# Mutating a minibinder against a streptococcal NUDIX hydrolase

The target, a NUDIX hydrolase from Streptococcus: MRAGILIYHPKLKSILTVYRYKNGQHYYVLPGGQIEESESPIEAAIREIKEEVQLIFKPEYLKPAFTYDSDDNQHIYFWTSYTGLENLTIGGEEKERSHSQNLYEARWISLSDFPHLPFRPKDLQIRILSFFTRFENR

The starting binder, 73 residues long: SKEEEKEEEARKAKKLEKEIKELLKKFKEGKISFDEKKYDEFYKSMAGGKNNKSFFKLFSLLEKLADEVDERQ

The site centres on the target's strands, where Pro64, Phe66, Thr67, Ile76 and Phe78 form a largely nonpolar surface. To one side lie Met1 and the loop from Ile35 to Ser40, and to the other Arg127, Arg134 and Arg138. The binder meets this site with its second and third helices and the loop between them.

All structures and outcomes here are computed, not measured. Each round is compared with the parent sequence, meaning the best design up to that point.

## Round 1: K50N and F56Y

With K50N and F56Y in place, the binder is predicted to underperform the parent sequence. In the parent, loop residue Lys50 hydrogen-bonds to the backbone of target Ser38, while Phe56 on helix 3 rests against target Met1, Thr67, Gln74 and Ile76. The mutant cannot be placed reliably on the target, so neither the shorter side chain nor the added hydroxyl can be singled out. Both are dropped.

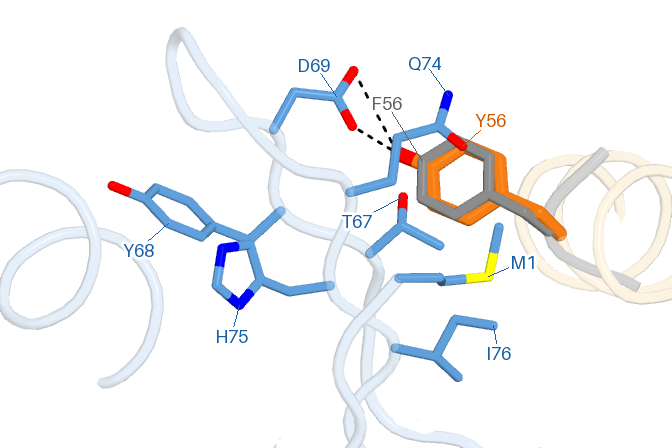
F56Y near target Met1, Thr67, Gln74 and Ile76, with the old side chain in gray, the new one in orange and target residues in blue. Throughout, dashed lines are the polar contacts of just the one model drawn; some don't hold up in repeat predictions, and the text doesn't count them.

## Round 2: E63R

Introduce E63R and what you get is a decline in predicted binding. Glu63 on helix 3 hydrogen-bonds to both the backbone and side chain of target Thr67 and forms a salt bridge with Arg127. Reversing the charge beside that arginine plausibly causes repulsion, though the mutant's binding mode is too uncertain to confirm it. Glu63 stays.

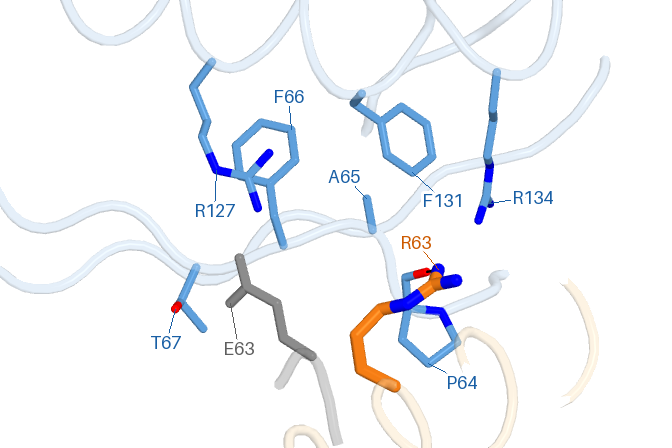
E63R beside target Phe66, Thr67 and Arg127.

## Round 3: A47M and F59N

Under A47M and F59N, the interface is expected to weaken. Ala47 on helix 2 only grazes target Ser40 and Ile42, whereas Phe59 on helix 3 covers target Pro64, Phe66, Thr67, Ile76 and Phe78. A small polar amide on that greasy patch is the natural suspect, but the mutations come together and yield no dependable model of the complex. Neither is kept.

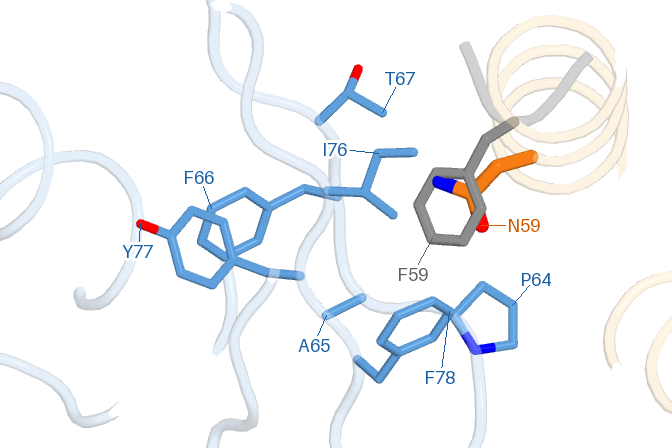
F59N over target Pro64, Phe66, Ile76 and Phe78.

## Round 4: A66R

With A66R in place, the binder is predicted to outperform the parent sequence by a wide margin. Ala66 on helix 3 has no consistent partner. The new arginine lies close to target Arg138, a like charge, and binder Tyr43 loses its contact with target Lys63. These contacts do not explain the gain. A66R is carried forward.

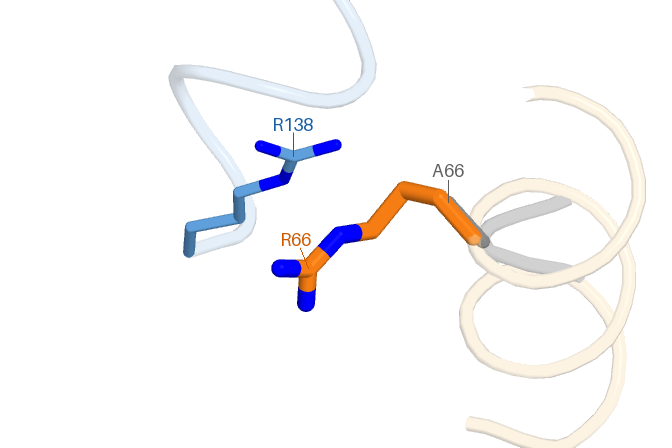
A66R next to target Arg138.

## Round 5: Y39M and N52F

Introduce Y39M and N52F and you get a steep decline in predicted binding. Tyr39 on helix 2 leans on target Pro64, a contact methionine fails to hold. On helix 3, Phe52 keeps the asparagine's contacts with target Met1 and Ile35 and adds Ile76, while binder Tyr43 picks up target Ile42. Losing the ring at 39, the polar group at 52, or both may outweigh this extra packing. The pair is discarded.

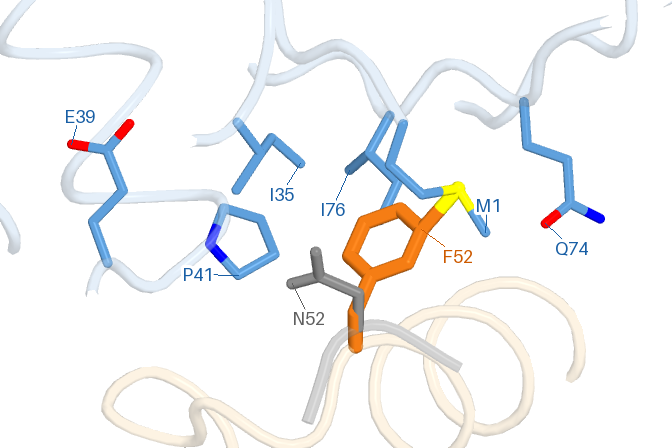
N52F among target Met1, Ile35 and Ile76.

## Round 6: F59M

Under F59M, the modelled interface becomes much weaker. Methionine still reaches target Pro64 and Ile76 but gives up Phe66, Thr67 and Phe78. New contacts from binder Asn52 to target Pro41 and binder Phe56 to target His75 do not compensate. Being hydrophobic is apparently not enough here: a broad, flat ring seems to cover the strands better than a flexible chain. Phe59 stays.

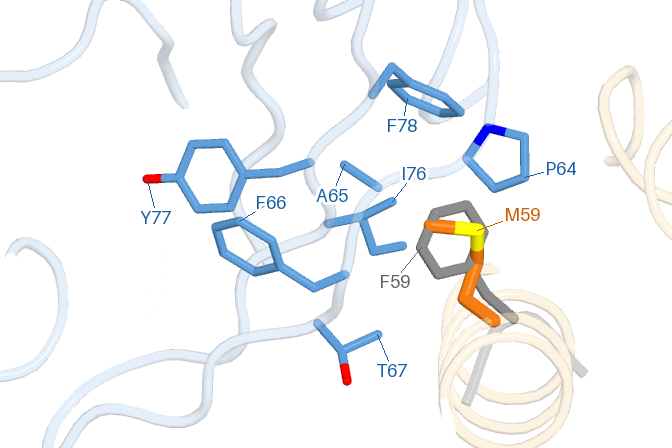
F59M against target Pro64, Phe66, Thr67, Ile76 and Phe78.

## Round 7: Y43F

With Y43F in place, the binder is predicted to outperform the parent sequence. Removing the hydroxyl from this helix 2 residue costs a hydrogen bond to the backbone of target Leu62, but the ring keeps Pro64 and Phe78 and now also meets Ile42 and Lys63. A hydroxyl must shed water to enter an interface, so its bond may be worth less than the closer nonpolar fit. Y43F joins A66R in the parent sequence.

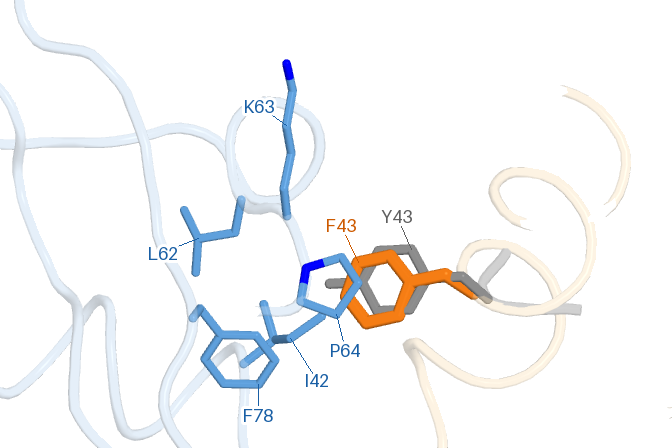
Y43F with target Ile42, Leu62, Lys63, Pro64 and Phe78.

## Round 8: F56R

Introduce F56R and you get essentially no shift in predicted binding. Arginine retains the ring's contacts with target Met1, Thr67 and Gln74. It loses Ile76 but adds a salt bridge to Asp69 and a hydrogen bond to the His75 backbone. This looks like an even trade of packing for polar bonds, and the parent sequence keeps Phe56.

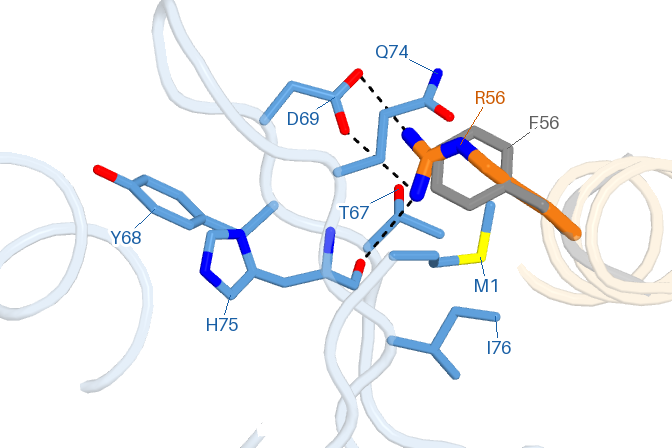
F56R with target Met1, Thr67, Asp69, Gln74 and His75.

## Round 9: N52D and E63S

Under N52D and E63S, the interface is expected to weaken. Asp52 sits against target Met1 and Ile35 much as asparagine does. Ser63 is too short to keep the glutamate's bonds to target Thr67 and Arg127, and binder Arg66 is no longer near target Arg138. The lost bonds are the likelier cause, although the new charge at 52 could contribute. Both mutations are dropped.

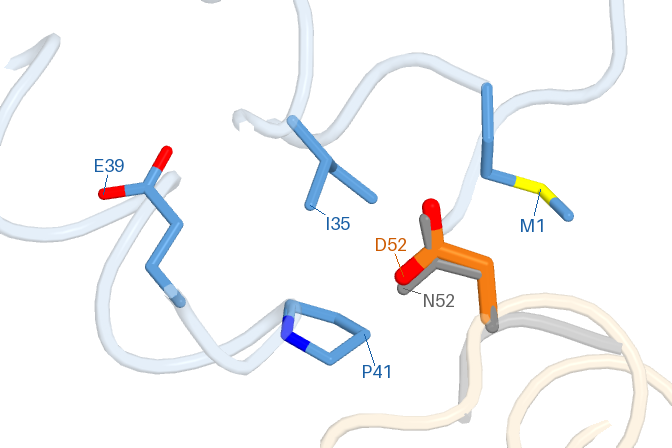
N52D near target Met1, Ile35, Glu39 and Pro41.

## Round 10: R66F

With R66F in place, the binder is predicted to fall far short of the parent sequence. Phenylalanine removes the like-charge pairing and lies against target Arg134 and Arg138, which sounds favorable on paper. Yet arginine ranks well above both alanine and phenylalanine here, for reasons the contacts do not reveal. Arg66 stays.

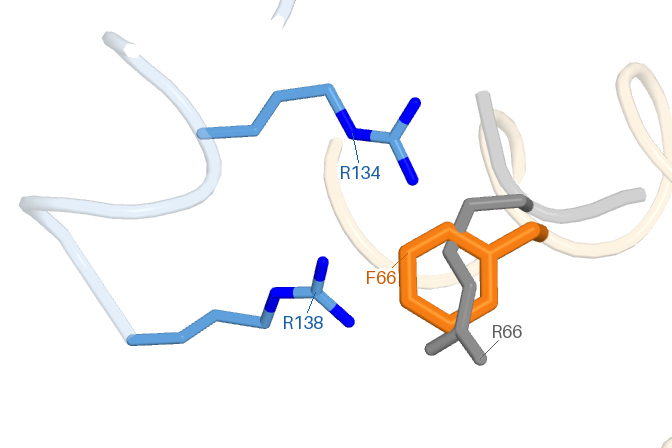
R66F beside target Arg134 and Arg138.

## Round 11: K50T

Introduce K50T and predicted binding declines. Lys50 runs along target Ser38, Glu39 and Ser40 and hydrogen-bonds to the Ser38 backbone, whereas threonine makes no lasting contact. Binder Asn52 exchanges target Met1 for Pro41 and a bond to the Glu39 backbone, and binder Phe43 loses target Ile42. A short, branched side chain probably cannot span the gap to this target loop, so Lys50 remains.

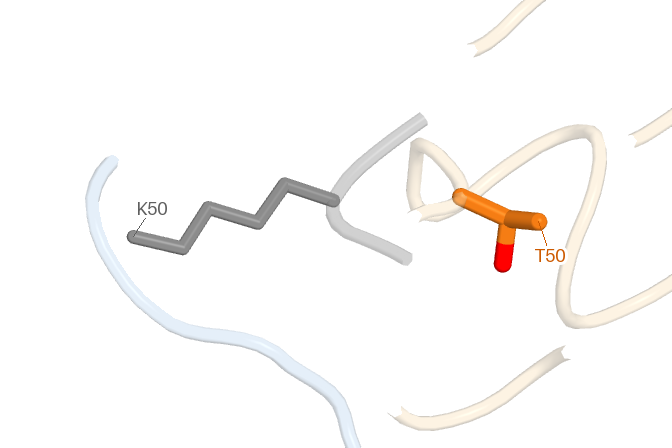
K50T, with the old binder superimposed on the new pose.

## Round 12: D67E

Under D67E, the modelled interface is neither clearly stronger nor weaker. Asp67 on helix 3 forms a salt bridge with target Arg134, and the longer glutamate pairs with Arg127 instead. One ion pair seems about as useful as the other. The parent sequence keeps Asp67.

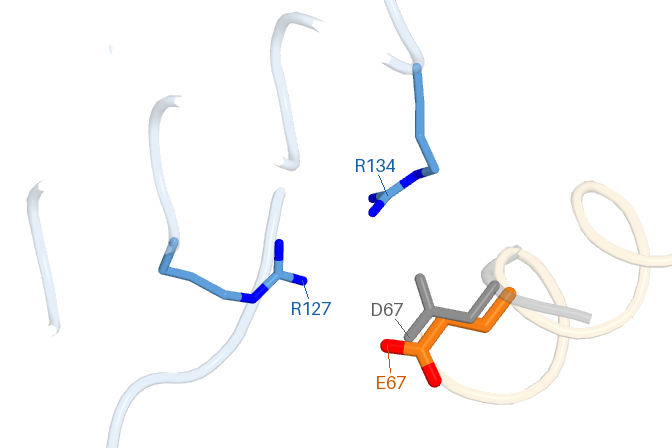
D67E with target Arg127 and Arg134.

## Round 13: D67P

With D67P in place, the binder is predicted to underperform the parent sequence badly. The salt bridge to target Arg134 disappears with nothing to replace it, and binder Arg66 no longer sits by target Arg138. Proline also lacks the backbone NH that a helix uses for hydrogen bonding, so distortion of helix 3 may add to the cost. The mutation is rejected.

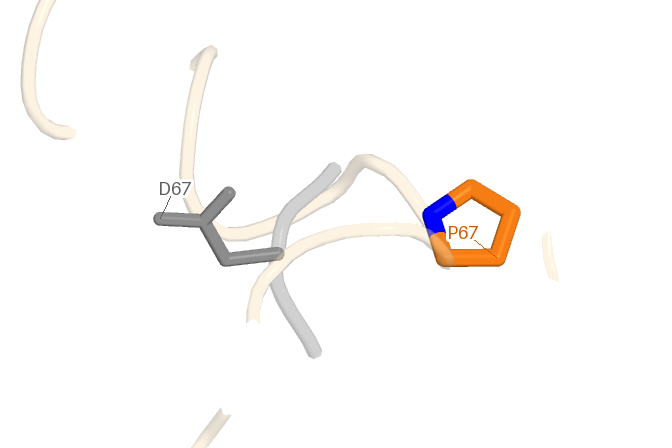
D67P, with the old binder overlaid on the new pose.

## Round 14: G49F and N52Q

Introduce G49F and N52Q and what you get is an improvement in predicted binding. In the binder's loop, Phe49 only brushes target Ser40 and Pro41, as glycine does. Gln52 keeps target Met1 and Ile35 and, being a methylene longer than asparagine, adds a hydrogen bond to the Ile35 backbone. That bond is the visible gain, but replacing a flexible glycine could matter too, and this round cannot divide the credit. Both are carried forward.

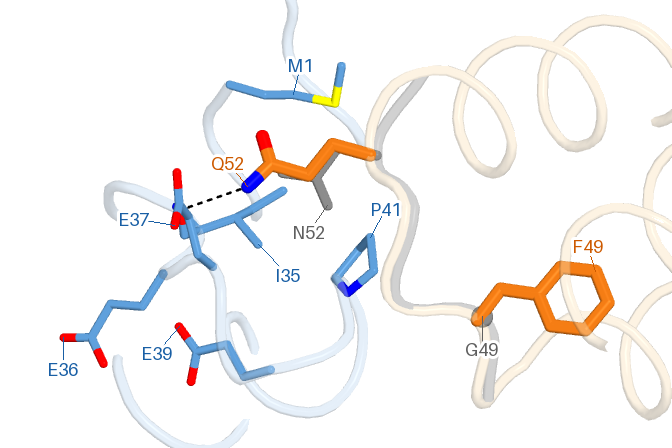
N52Q and G49F with target Met1, Ile35, Glu39 and Pro41.

## Round 15: F49A and F59Q

Under F49A and F59Q, the interface is expected to weaken. Ala49 remains at the fringe of target Ser40 and Pro41. Gln59 keeps target Pro64 and Thr67 and bonds to the Tyr77 backbone, but loses Phe66, Ile76 and Phe78. Binder Phe55 and Phe56 gain target Ile42 and His75, respectively. Reduced coverage at 59 would fit round 6, though F49A may share the blame. Neither is kept.

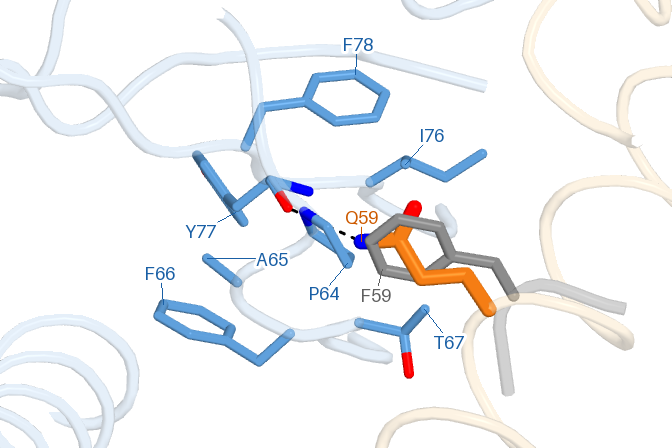
F59Q over target Pro64, Thr67, Ile76, Tyr77 and Phe78.

## Round 16: D67E

With D67E in place, now alongside Phe49 and Gln52, the binder roughly matches the parent sequence in predicted binding. The salt bridge again moves from target Arg134 to Arg127, suggesting that this basic patch accommodates an acid of either length. Asp67 stays.

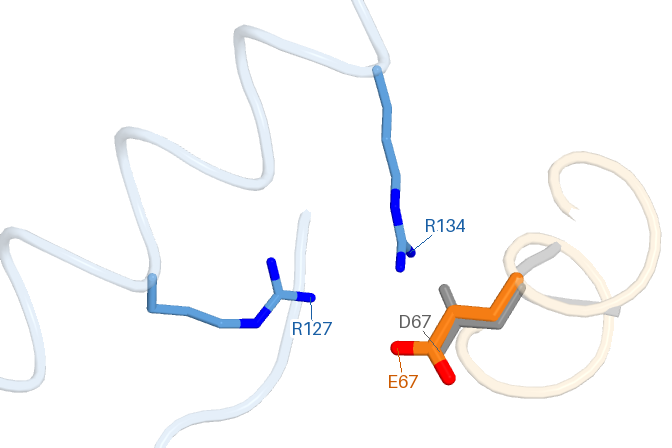
D67E near target Arg127 and Arg134.

## Round 17: F55M and E63Q

Introduce F55M and E63Q and predicted binding drops sharply. On helix 3, Met55 holds target Pro41 and Ile76 but loses the ring's contact with Phe78. Gln63 preserves the packing against target Phe66 and the hydrogen bonds to Thr67, but a neutral amide cannot form the Arg127 salt bridge. Either loss could matter, and a new hydrogen bond from binder Ser60 to target Thr67 does not make up for them. Both are dropped.

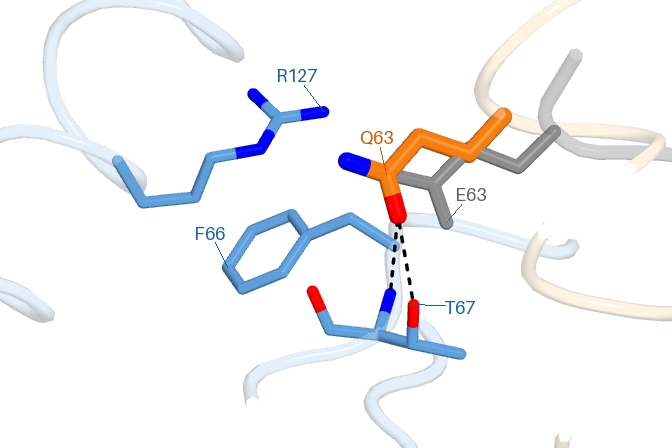
E63Q with target Phe66, Thr67 and Arg127.

## Round 18: S60K

Under S60K, the modelled interface stays about as strong. Ser60 on helix 3 hardly reaches target Thr67, while lysine rests on it and forms a salt bridge with Asp69. Binder Glu63 also gains packing against target Thr67. The cost of ordering and desolvating a lysine may cancel these additions. Ser60 is retained.

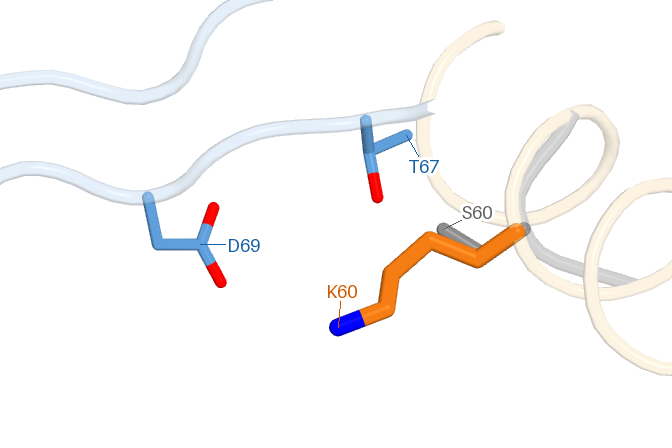
S60K beside target Thr67 and Asp69.

## Round 19: E63Y

With E63Y in place, the binder is predicted to underperform the parent sequence. Tyrosine lies on target Ala65 and Phe66 and hydrogen-bonds to Arg127, and binder Phe55 gains target Ile42. However, the salt bridge and the bonds to target Thr67 are gone, and extra packing appears to be a poor substitute. Glu63 stays.

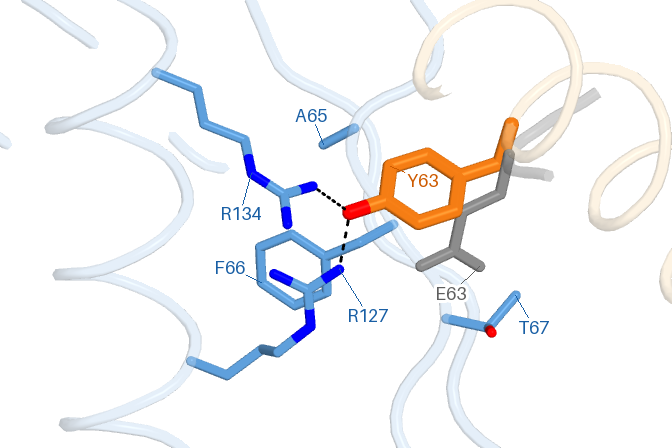
E63Y with target Ala65, Phe66, Thr67 and Arg127.

## The final design

The best design of the series carries Y43F, G49F, N52Q and A66R. Its interface is modelled with confidence, and its predicted binding ranks far above that of the start.

Final sequence: SKEEEKEEEARKAKKLEKEIKELLKKFKEGKISFDEKKYDEFFKSMAGFKNQKSFFKLFSLLEKLRDEVDERQ

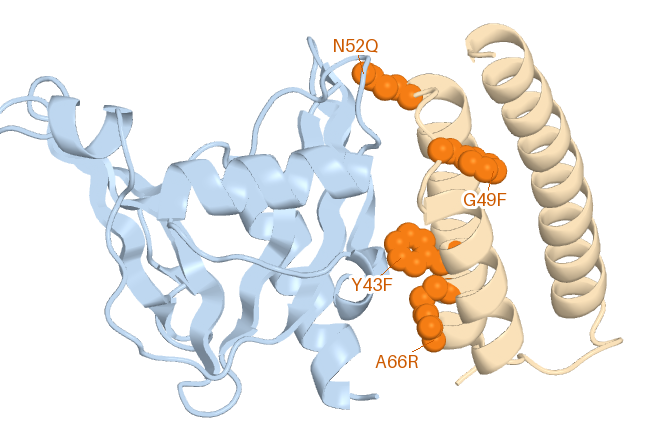
The final complex, with the target in pale blue, the binder in pale orange and side chains that differ from the start as orange spheres.

## What this target wants from a binder

The predictions favor aromatic rings over the target's nonpolar surface around Pro64, Ile76 and Phe78. Phenylalanine beats methionine at binder position 59 and tyrosine at 43. Binder Tyr39 and Phe55 also look worth keeping, although each is changed only in a paired mutation.

Toward the target's arginines, the models favor binder Glu63, which engages both target Thr67 and Arg127, and either acid at 67. Binder Asp70 pairs with target Arg134 and Arg138 in the final model but is never varied. Arginine is strongly preferred at 66, despite the neighboring positive charge.

Along the target's Ile35 to Ser40 loop, the favored binder residues are long polar ones that reach the backbone: Lys50, and Gln52 in combination with Phe49. There is more latitude near target Asp69, where binder position 56 accepts arginine and 60 accepts lysine without a clear predicted gain.

The predictions argue against giving up the ring at 59, removing or reversing the charge at 63, shortening Lys50, and placing phenylalanine at 66 or proline at 67.